# Fitting a minibinder to a DUF3168 domain-containing protein

An arginine on a loop of the target, a DUF3168 domain-containing protein from Bradyrhizobium, offered a binder both a positive charge and a long side chain to lean against. In the starting design, a 64-residue minibinder, it met acidic and aliphatic residues of the second helix. All structures and effects on binding described here were computed, not measured.

Target sequence: MSDTPVLATFPATIQLTAQHVADQIIAAFEGGSNYWIEEVTPKKGRELAKERPWYACPNVWSGDFLIEIKVQEDKAYELTPASIKTGLDYLSKQAASRIAEIVEENGDAETGDVFLQACLFGDIVYG

Starting binder: RPMGIKELAEEFKRQGIKDKEVEDLFEELLDISERYGKPNIKEWKRVKEKLERNPVFQKFMASQ

Predicted structure:
């Protein structure tokens, strides 16, 4: 990347819906993140799902969810509403193109993986 | 964007394609998604690989 000086800095408001979140979780759980996830345990929020699979239902992501994601035998992380905010903060600062993929609905399995890692770790750890 | 298993199953059904193996594999994937804990992710991969190798499913995907 060139060392061109910054021309302008501007704020933007981007709104994510529960459906946008559900789409990324679908991409991650159904392929993008399977290489590092060992277990997914919905401790809270699954009861809001009206159909299968539970994680495809936007109602889950609109609520006060708590999803345990085990990455190794002795390490588990919690996916919560606060995690989403952490992930969006990371992506907006370090990978804004991924935000665009999410809101424009033109991402892929890697988009979902990056989203999930940003939410859980505040960084990209795997891959 | 890739379609999730729910969307794929709905579209397969909407198109009226009749294939019991594919229908059973979709149902199995949906059932696995509702069961949690080890080894659910391994079962998912095994069943999804069976679906992806099925000729009727391959033709369906090619038409998408």
């Amino acid at each position: 990347m060139s060392d061109t000086p910054v021309l302008a800095t501007f704020p933007a408001t981007i709104q994510l819906t529960a459906q946008h979140v559900a789409d990324q979780i679908i991409a991650a759980f159904e392929g993008g993140s399977n290489y590092w996830i060992e277990e997914v345990t919905p401790k809270k929020g699954r009861e809001l799902a009206k159909e299968r699979p539970w994680y495809a239902c936007p109602n889950v992501w609109s609520g006060d969810f708590l999803i345990e994601i085990k990455v190794q035998e002795d390490k588990a992380y919690e996916l919560t509403p606060a995690s989403i905010k952490t992930g969006l903060d990371y992506l907006s600062k370090q990978a804004a193109s991924r935000i665009a993929e999410i809101v424009e609905e033109n991402g892929d399995a890697e988009t979902g993986d990056v989203f999930l890692q940003a939410c859980l770790f505040g960084d990209i750890v795997y891959g | 964007r890739p379609m999730g298993i729910k969307e794929l199953a709905e579209e397969f059904k909407r198109q009226g394609i009749k294939d019991k193996e594919v229908e059973d594999l979709f149902e199995e994937l949906l059932d696995i998604s509702e069961r949690y804990g080890k080894p659910n992710i391994k079962e998912w991969k095994r069943v999804k690989e069976k679906l992806e190798r099925n000729p009727v499913f391959q033709k369906f995907m090619a038409s998408q």

Each mutant was made from the baseline, meaning the best design so far, and compared with it.

## Mutant 1: G4N/S33I/I41L

G4N/S33I/I41L was predicted to bind much worse than the starting baseline. The binder's Ile41 had rested on target Asn34, Ile37 and Glu38, whereas leucine found no lasting partner. Binder Asn4 leaned on target Ile26, and Ile33 kept serine's partners. Lost helix 3 packing was a plausible cause, although no mutation was tested alone.

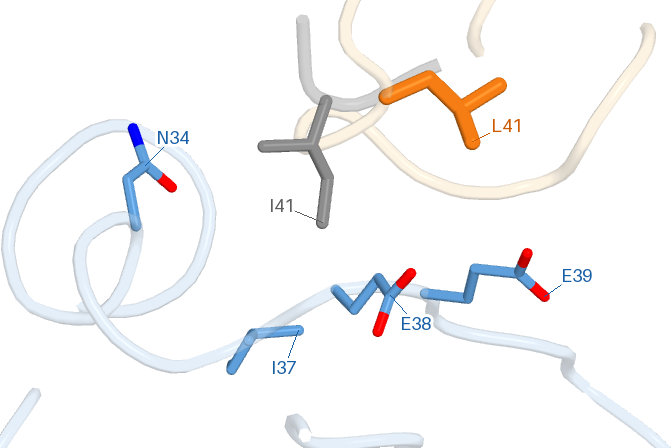
I41L, with the old side chain gray, the new one orange, and target Asn34, Ile37, Glu38 and Glu39 blue. In every panel, a dashed line is a polar contact in that particular model; the description keeps to bonds found in a majority of the models.

## Mutant 2: L30Y/I41V/W44N

L30Y/I41V/W44N was expected to reduce affinity sharply. Binder Tyr30 reached target Pro53 as well as Arg52, but Val41 retained only target Asn34, and Asn44 gave up tryptophan's packing against target Glu30. The smaller side chains probably left helix 3 poorly seated.

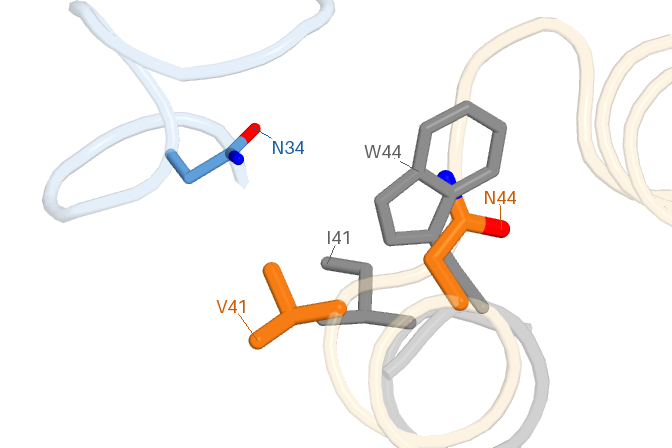
I41V/W44N near target Asn34, with the old binder overlaid on the new pose.

## Mutant 3: I5V/E34R/K48R

For I5V/E34R/K48R, predicted binding was far worse. The complex could not be modelled reliably, leaving the new contacts unknown. Binder Glu34 had paired with target Arg46 and lain against Arg52, so an arginine there may have been repelled.

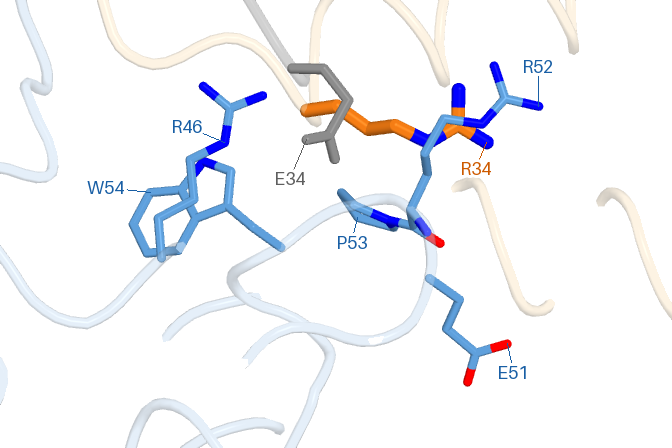
E34R placed on the earlier pose, beside target Arg46, Arg52 and Trp54.

## Mutant 4: S33T/Y36D/K48L

S33T/Y36D/K48L was expected to hurt binding. Binder Thr33 still met target Pro53 and Tyr55, but Asp36 only grazed target Arg46, where tyrosine had covered both it and Pro42. Binder Leu48 could not replace lysine's hydrogen bond to the target's Glu30 backbone. Either loss might have mattered.

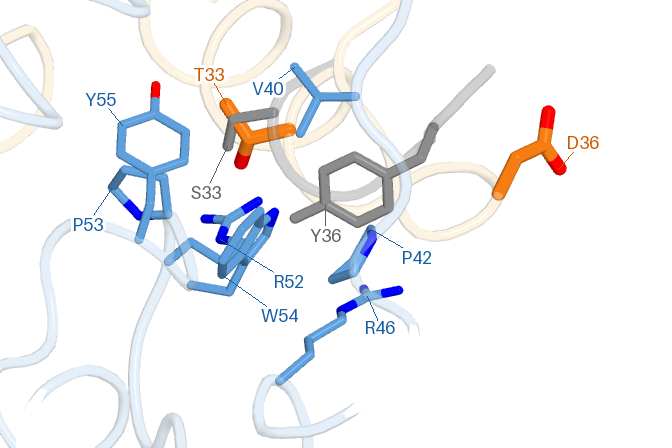
S33T/Y36D among target Pro42, Arg46, Pro53 and Tyr55.

## Mutant 5: E34G/I41R/W44R

E34G/I41R/W44R brought a large drop in predicted affinity. Glycine removed the binder's salt bridge to target Arg46 and hydrogen bond to the Trp54 backbone. Binder Arg41 bonded to target Asn34 but left Ile37 and Glu38, while Arg44 of the binder merely brushed the surface. The damage may have been shared between helices 2 and 3.

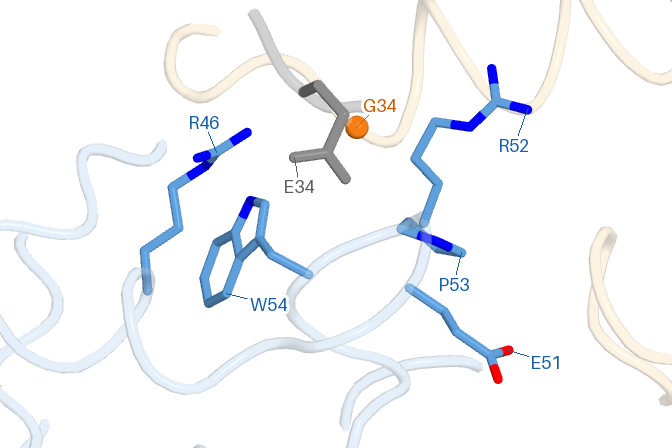
E34G beside target Arg46, Arg52, Pro53 and Trp54.

## Mutant 6: P2L

P2L was expected to leave affinity about unchanged and was not kept. Proline had touched target Asp108, and leucine added target Ala27 and Ala109. The wider contact brought no evident benefit.

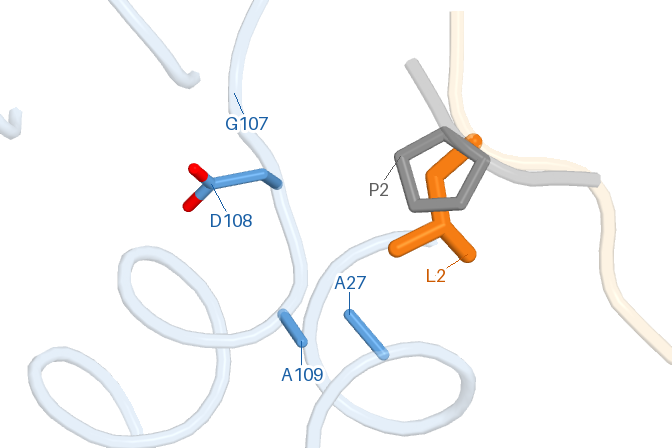
P2L with target Ala27, Asp108 and Ala109.

## Mutant 7: S33T/Y36G/R53K

S33T/Y36G/R53K was predicted to bind about as well as the baseline, which stayed in place. Binder Thr33 added a backbone hydrogen bond to target Trp54, while Gly36 shed tyrosine's contacts. Binder position 53 engaged the target with neither side chain. The tyrosine seemed dispensable, unless the new bond masked its loss.

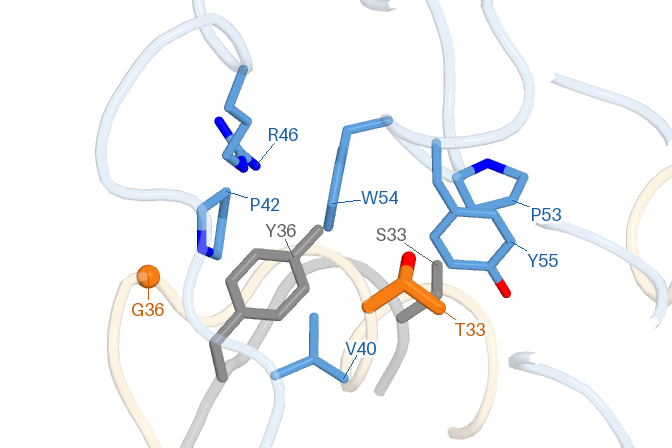
S33T/Y36G near target Pro42, Arg46, Trp54 and Tyr55.

## Mutant 8: L30I

With L30I, expected affinity hardly moved, and leucine was retained. Both isomers lay against target Arg52, suggesting that either shape could cover the arginine's hydrocarbon stem.

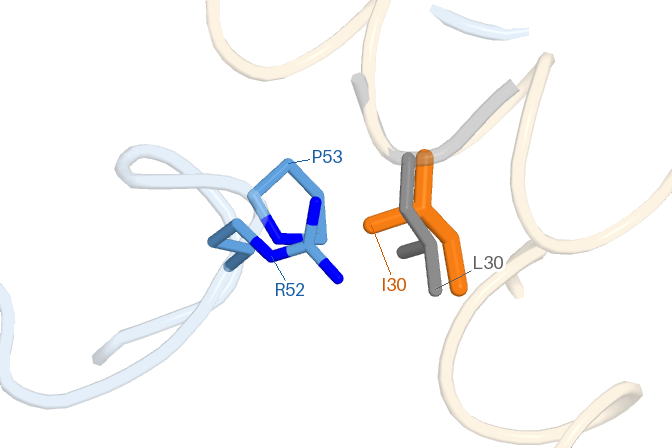
L30I beside target Arg52 and Pro53.

## Mutant 9: Y36D

Y36D alone was expected neither to help nor to hurt, and was not adopted. Aspartate abandoned the packing against target Pro42 and Arg46, apparently at little cost. Together with mutant 7, this cast suspicion on K48L in mutant 4.

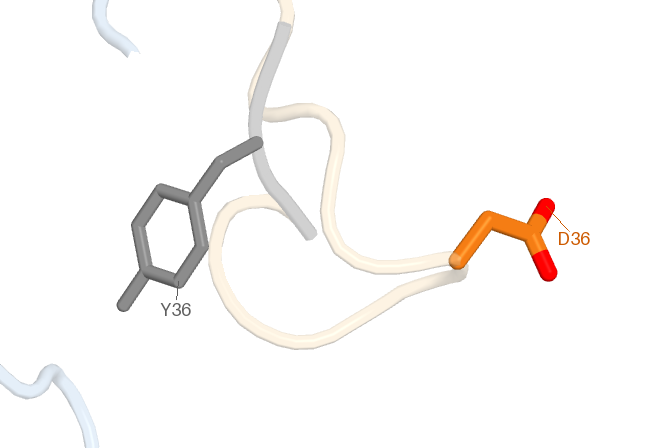
Y36D, with the old binder overlaid on the new pose and no target residue near enough to draw.

## Mutant 10: S33A/E34D/Y36G

S33A/E34D/Y36G was expected to enhance affinity and became the baseline. Binder Asp34 preserved glutamate's links to target Arg46, Arg52 and Trp54 and added packing against Pro53. Binder Ala33 kept serine's partners, and Gly36 only skimmed the target. The shorter acid may have fitted more closely, with glycine easing the adjacent turn, but the gain belonged to the three together.

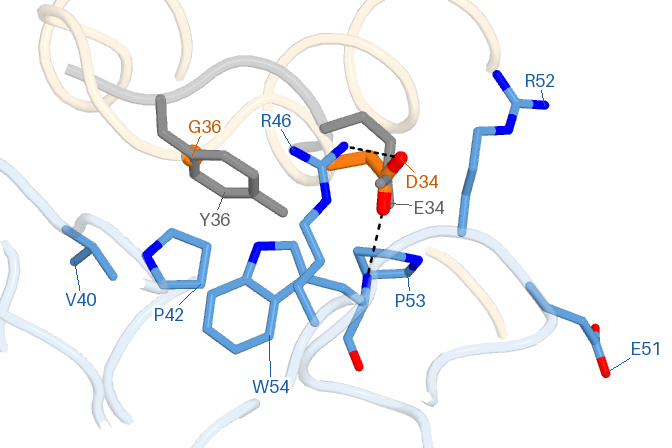
E34D/Y36G among target Pro42, Arg46, Arg52, Pro53 and Trp54.

## Mutant 11: R1M/E27Y/A33E

R1M/E27Y/A33E was predicted to bind far worse than the new baseline. No trustworthy pose emerged to explain why. Chemically, tyrosine could not sustain binder Glu27's salt bridge with target Arg52, and glutamate put a charge where alanine had touched target Pro53 and Tyr55.

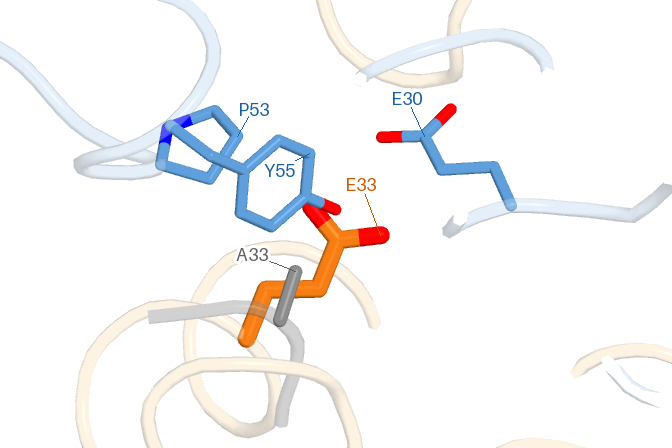
A33E with target Glu30, Pro53 and Tyr55.

## Mutant 12: K45G

K45G made little difference to predicted binding and was set aside. Lysine had rested against target Asn34, whereas glycine made no stable contact, so that packing appeared to contribute little.

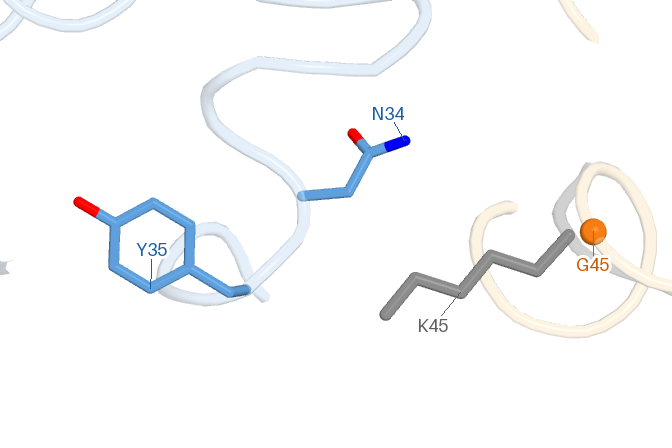
K45G near target Asn34 and Tyr35.

## Mutant 13: R1M/E27A/A33Y

R1M/E27A/A33Y was expected to reduce affinity. Binder Met1 spread over more of the target, but Ala27 lost the salt bridge to target Arg52. Binder Tyr33 traded target Pro53 for Glu30, which in turn lost its packing with binder Trp44. Both the missing charge and crowding by the new ring were possible causes.

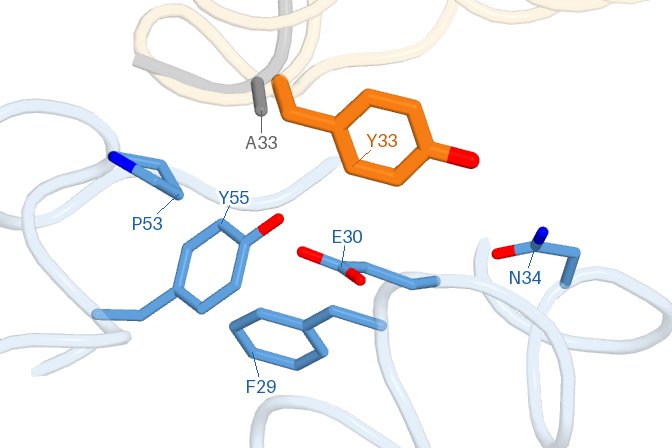
A33Y among target Phe29, Glu30, Pro53 and Tyr55.

## Mutant 14: E27Y

On its own, E27Y was predicted to bind worse. Tyrosine made only glancing contact with target Arg52 in place of the salt bridge, and binder Leu30 also came off that arginine. This supported a need for the acid and probably explained part of mutant 11's larger decline.

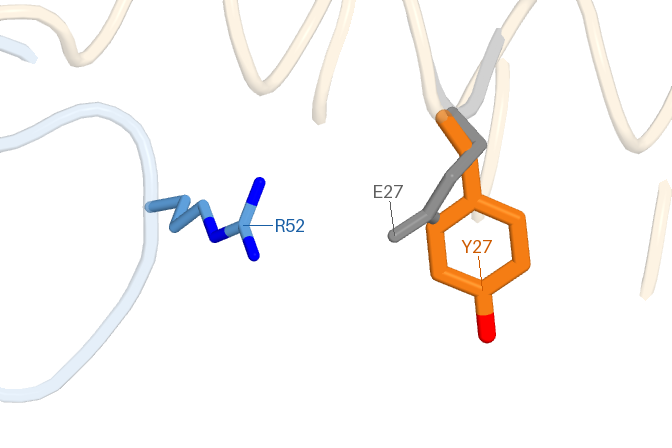
E27Y beside target Arg52.

## Mutant 15: A33T/D34E/G36D

Expected affinity held steady with A33T/D34E/G36D, and the baseline stood. Binder Glu34 kept the salt bridge to target Arg46, Thr33 added a backbone bond to target Trp54, and Asp36 found no regular partner. In this setting, either acid seemed acceptable at binder position 34.

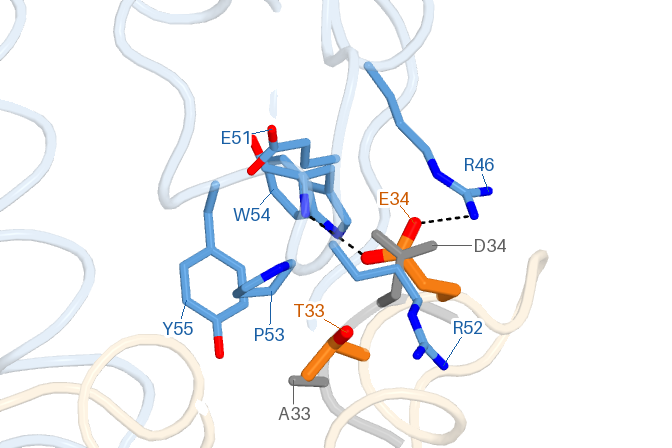
A33T/D34E with target Arg46, Arg52, Trp54 and Tyr55.

## Mutant 16: P39F

P39F was expected to enhance affinity greatly and was carried forward as the baseline. Proline in this binder loop had made no lasting contact, but phenylalanine nestled against target Phe29, Val40 and Tyr55. Main-chain hydrogen bonds joined binder Phe39 to target Val40 and binder Ile41 to target Glu38, replacing one between binder Gly37 and target Val40.

The mutation probably worked in two ways. It laid an aromatic ring on a hydrophobic patch, and it supplied the backbone NH that proline lacks, favoring pairing with the target's strand.

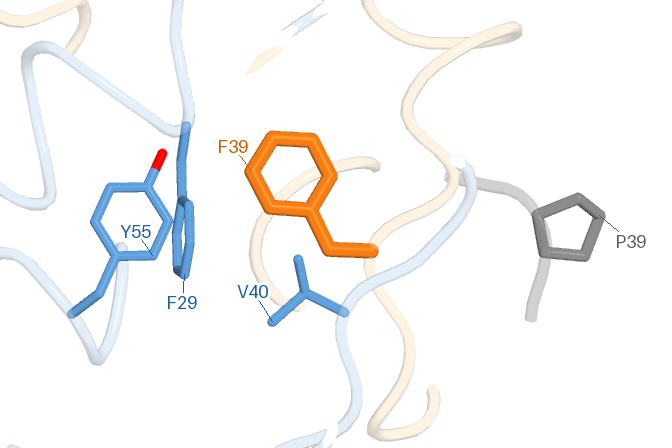
P39F with target Phe29, Val40 and Tyr55, the old binder overlaid on the new pose.

## Mutant 17: I5Y/D34V/K48R

I5Y/D34V/K48R was predicted to bind much like the baseline and did not replace it. Binder Tyr5 kept isoleucine's hold on target Glu30. Binder Val34 lost the salt bridge to target Arg46 and the bond to Trp54, yet retained its own backbone bond and packing. Binder Arg48 gained hydrogen bonds to target Glu30 and Asn34. Either these compensated, or the acid mattered little once the binder had Phe39.

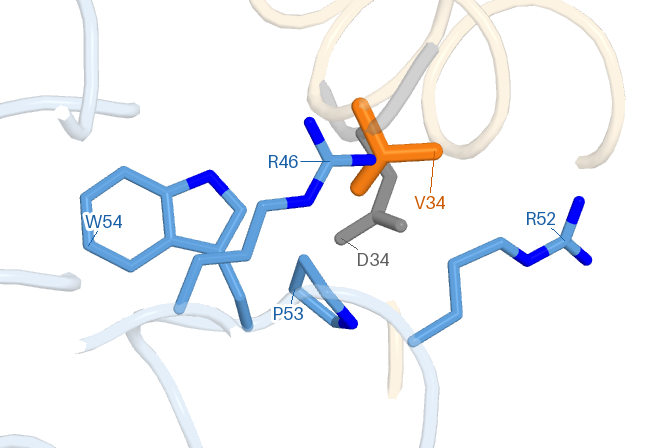
D34V among target Arg46, Arg52, Pro53 and Trp54.

## Mutant 18: R1T/F39Y/K48T

R1T/F39Y/K48T was expected to hurt binding. Binder Tyr39 bonded to the target's Phe29 backbone but no longer lay against target Tyr55. Binder Thr1 exchanged a salt bridge with target Asp23 for a bond to the Glu105 backbone, and Thr48 lost lysine's faint contact. A hydroxyl may have suited the hydrophobic patch poorly, though its effect was not isolated.

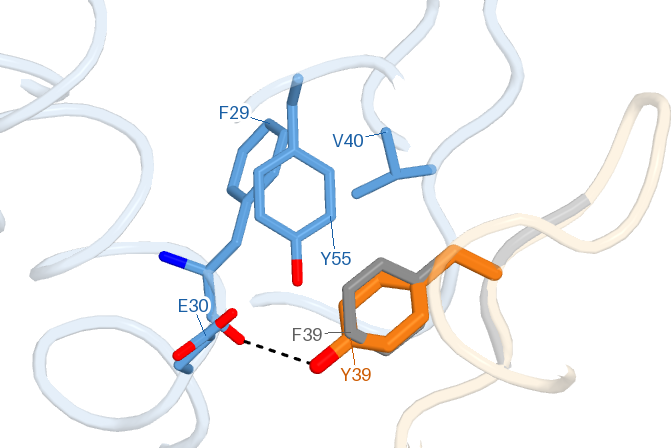
F39Y beside target Phe29, Glu30, Val40 and Tyr55.

## The resulting design

The best design was mutant 16, which carried S33A/E34D/Y36G/P39F. It was predicted to bind far better than the start, with a confidently modelled interface.

Final binder: RPMGIKELAEEFKRQGIKDKEVEDLFEELLDIADRGGKFNIKEWKRVKEKLERNPVFQKFMASQ

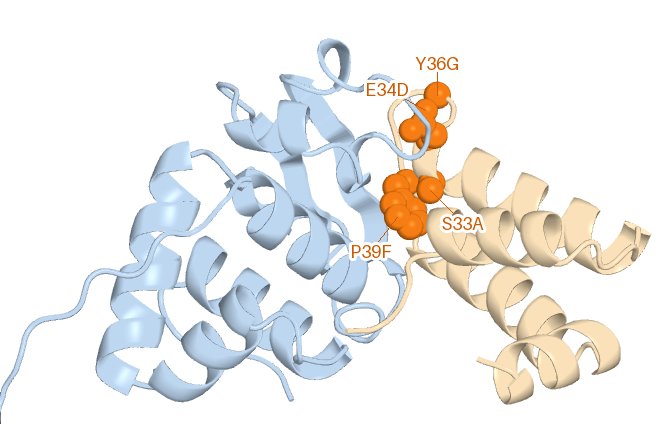
The final complex, with the target pale blue, the binder pale orange and side chains changed from the start as orange spheres.

## What the target favored

Most clearly, the predictions favored phenylalanine at binder position 39, against target Phe29, Val40 and Tyr55, with the nearby backbone paired to the target's strand. They also favored glutamate at binder position 27, opposite target Arg52, with leucine or isoleucine alongside at 30.

Evidence from combined mutations was less direct. It favored keeping the binder's Ile41 and Trp44 for packing, a small residue at 33, and lysine or arginine at 48. An acid at binder position 34 suited target Arg46, although valine was tolerated in one combination. Binder positions 2, 36 and 45 accepted the substitutions tried singly.

The predictions argued against removing the binder's Glu27 and, more tentatively, against bulk at 33, arginine or glycine at 34, a hydroxyl on the ring at 39, and smaller or charged replacements at 41 and 44.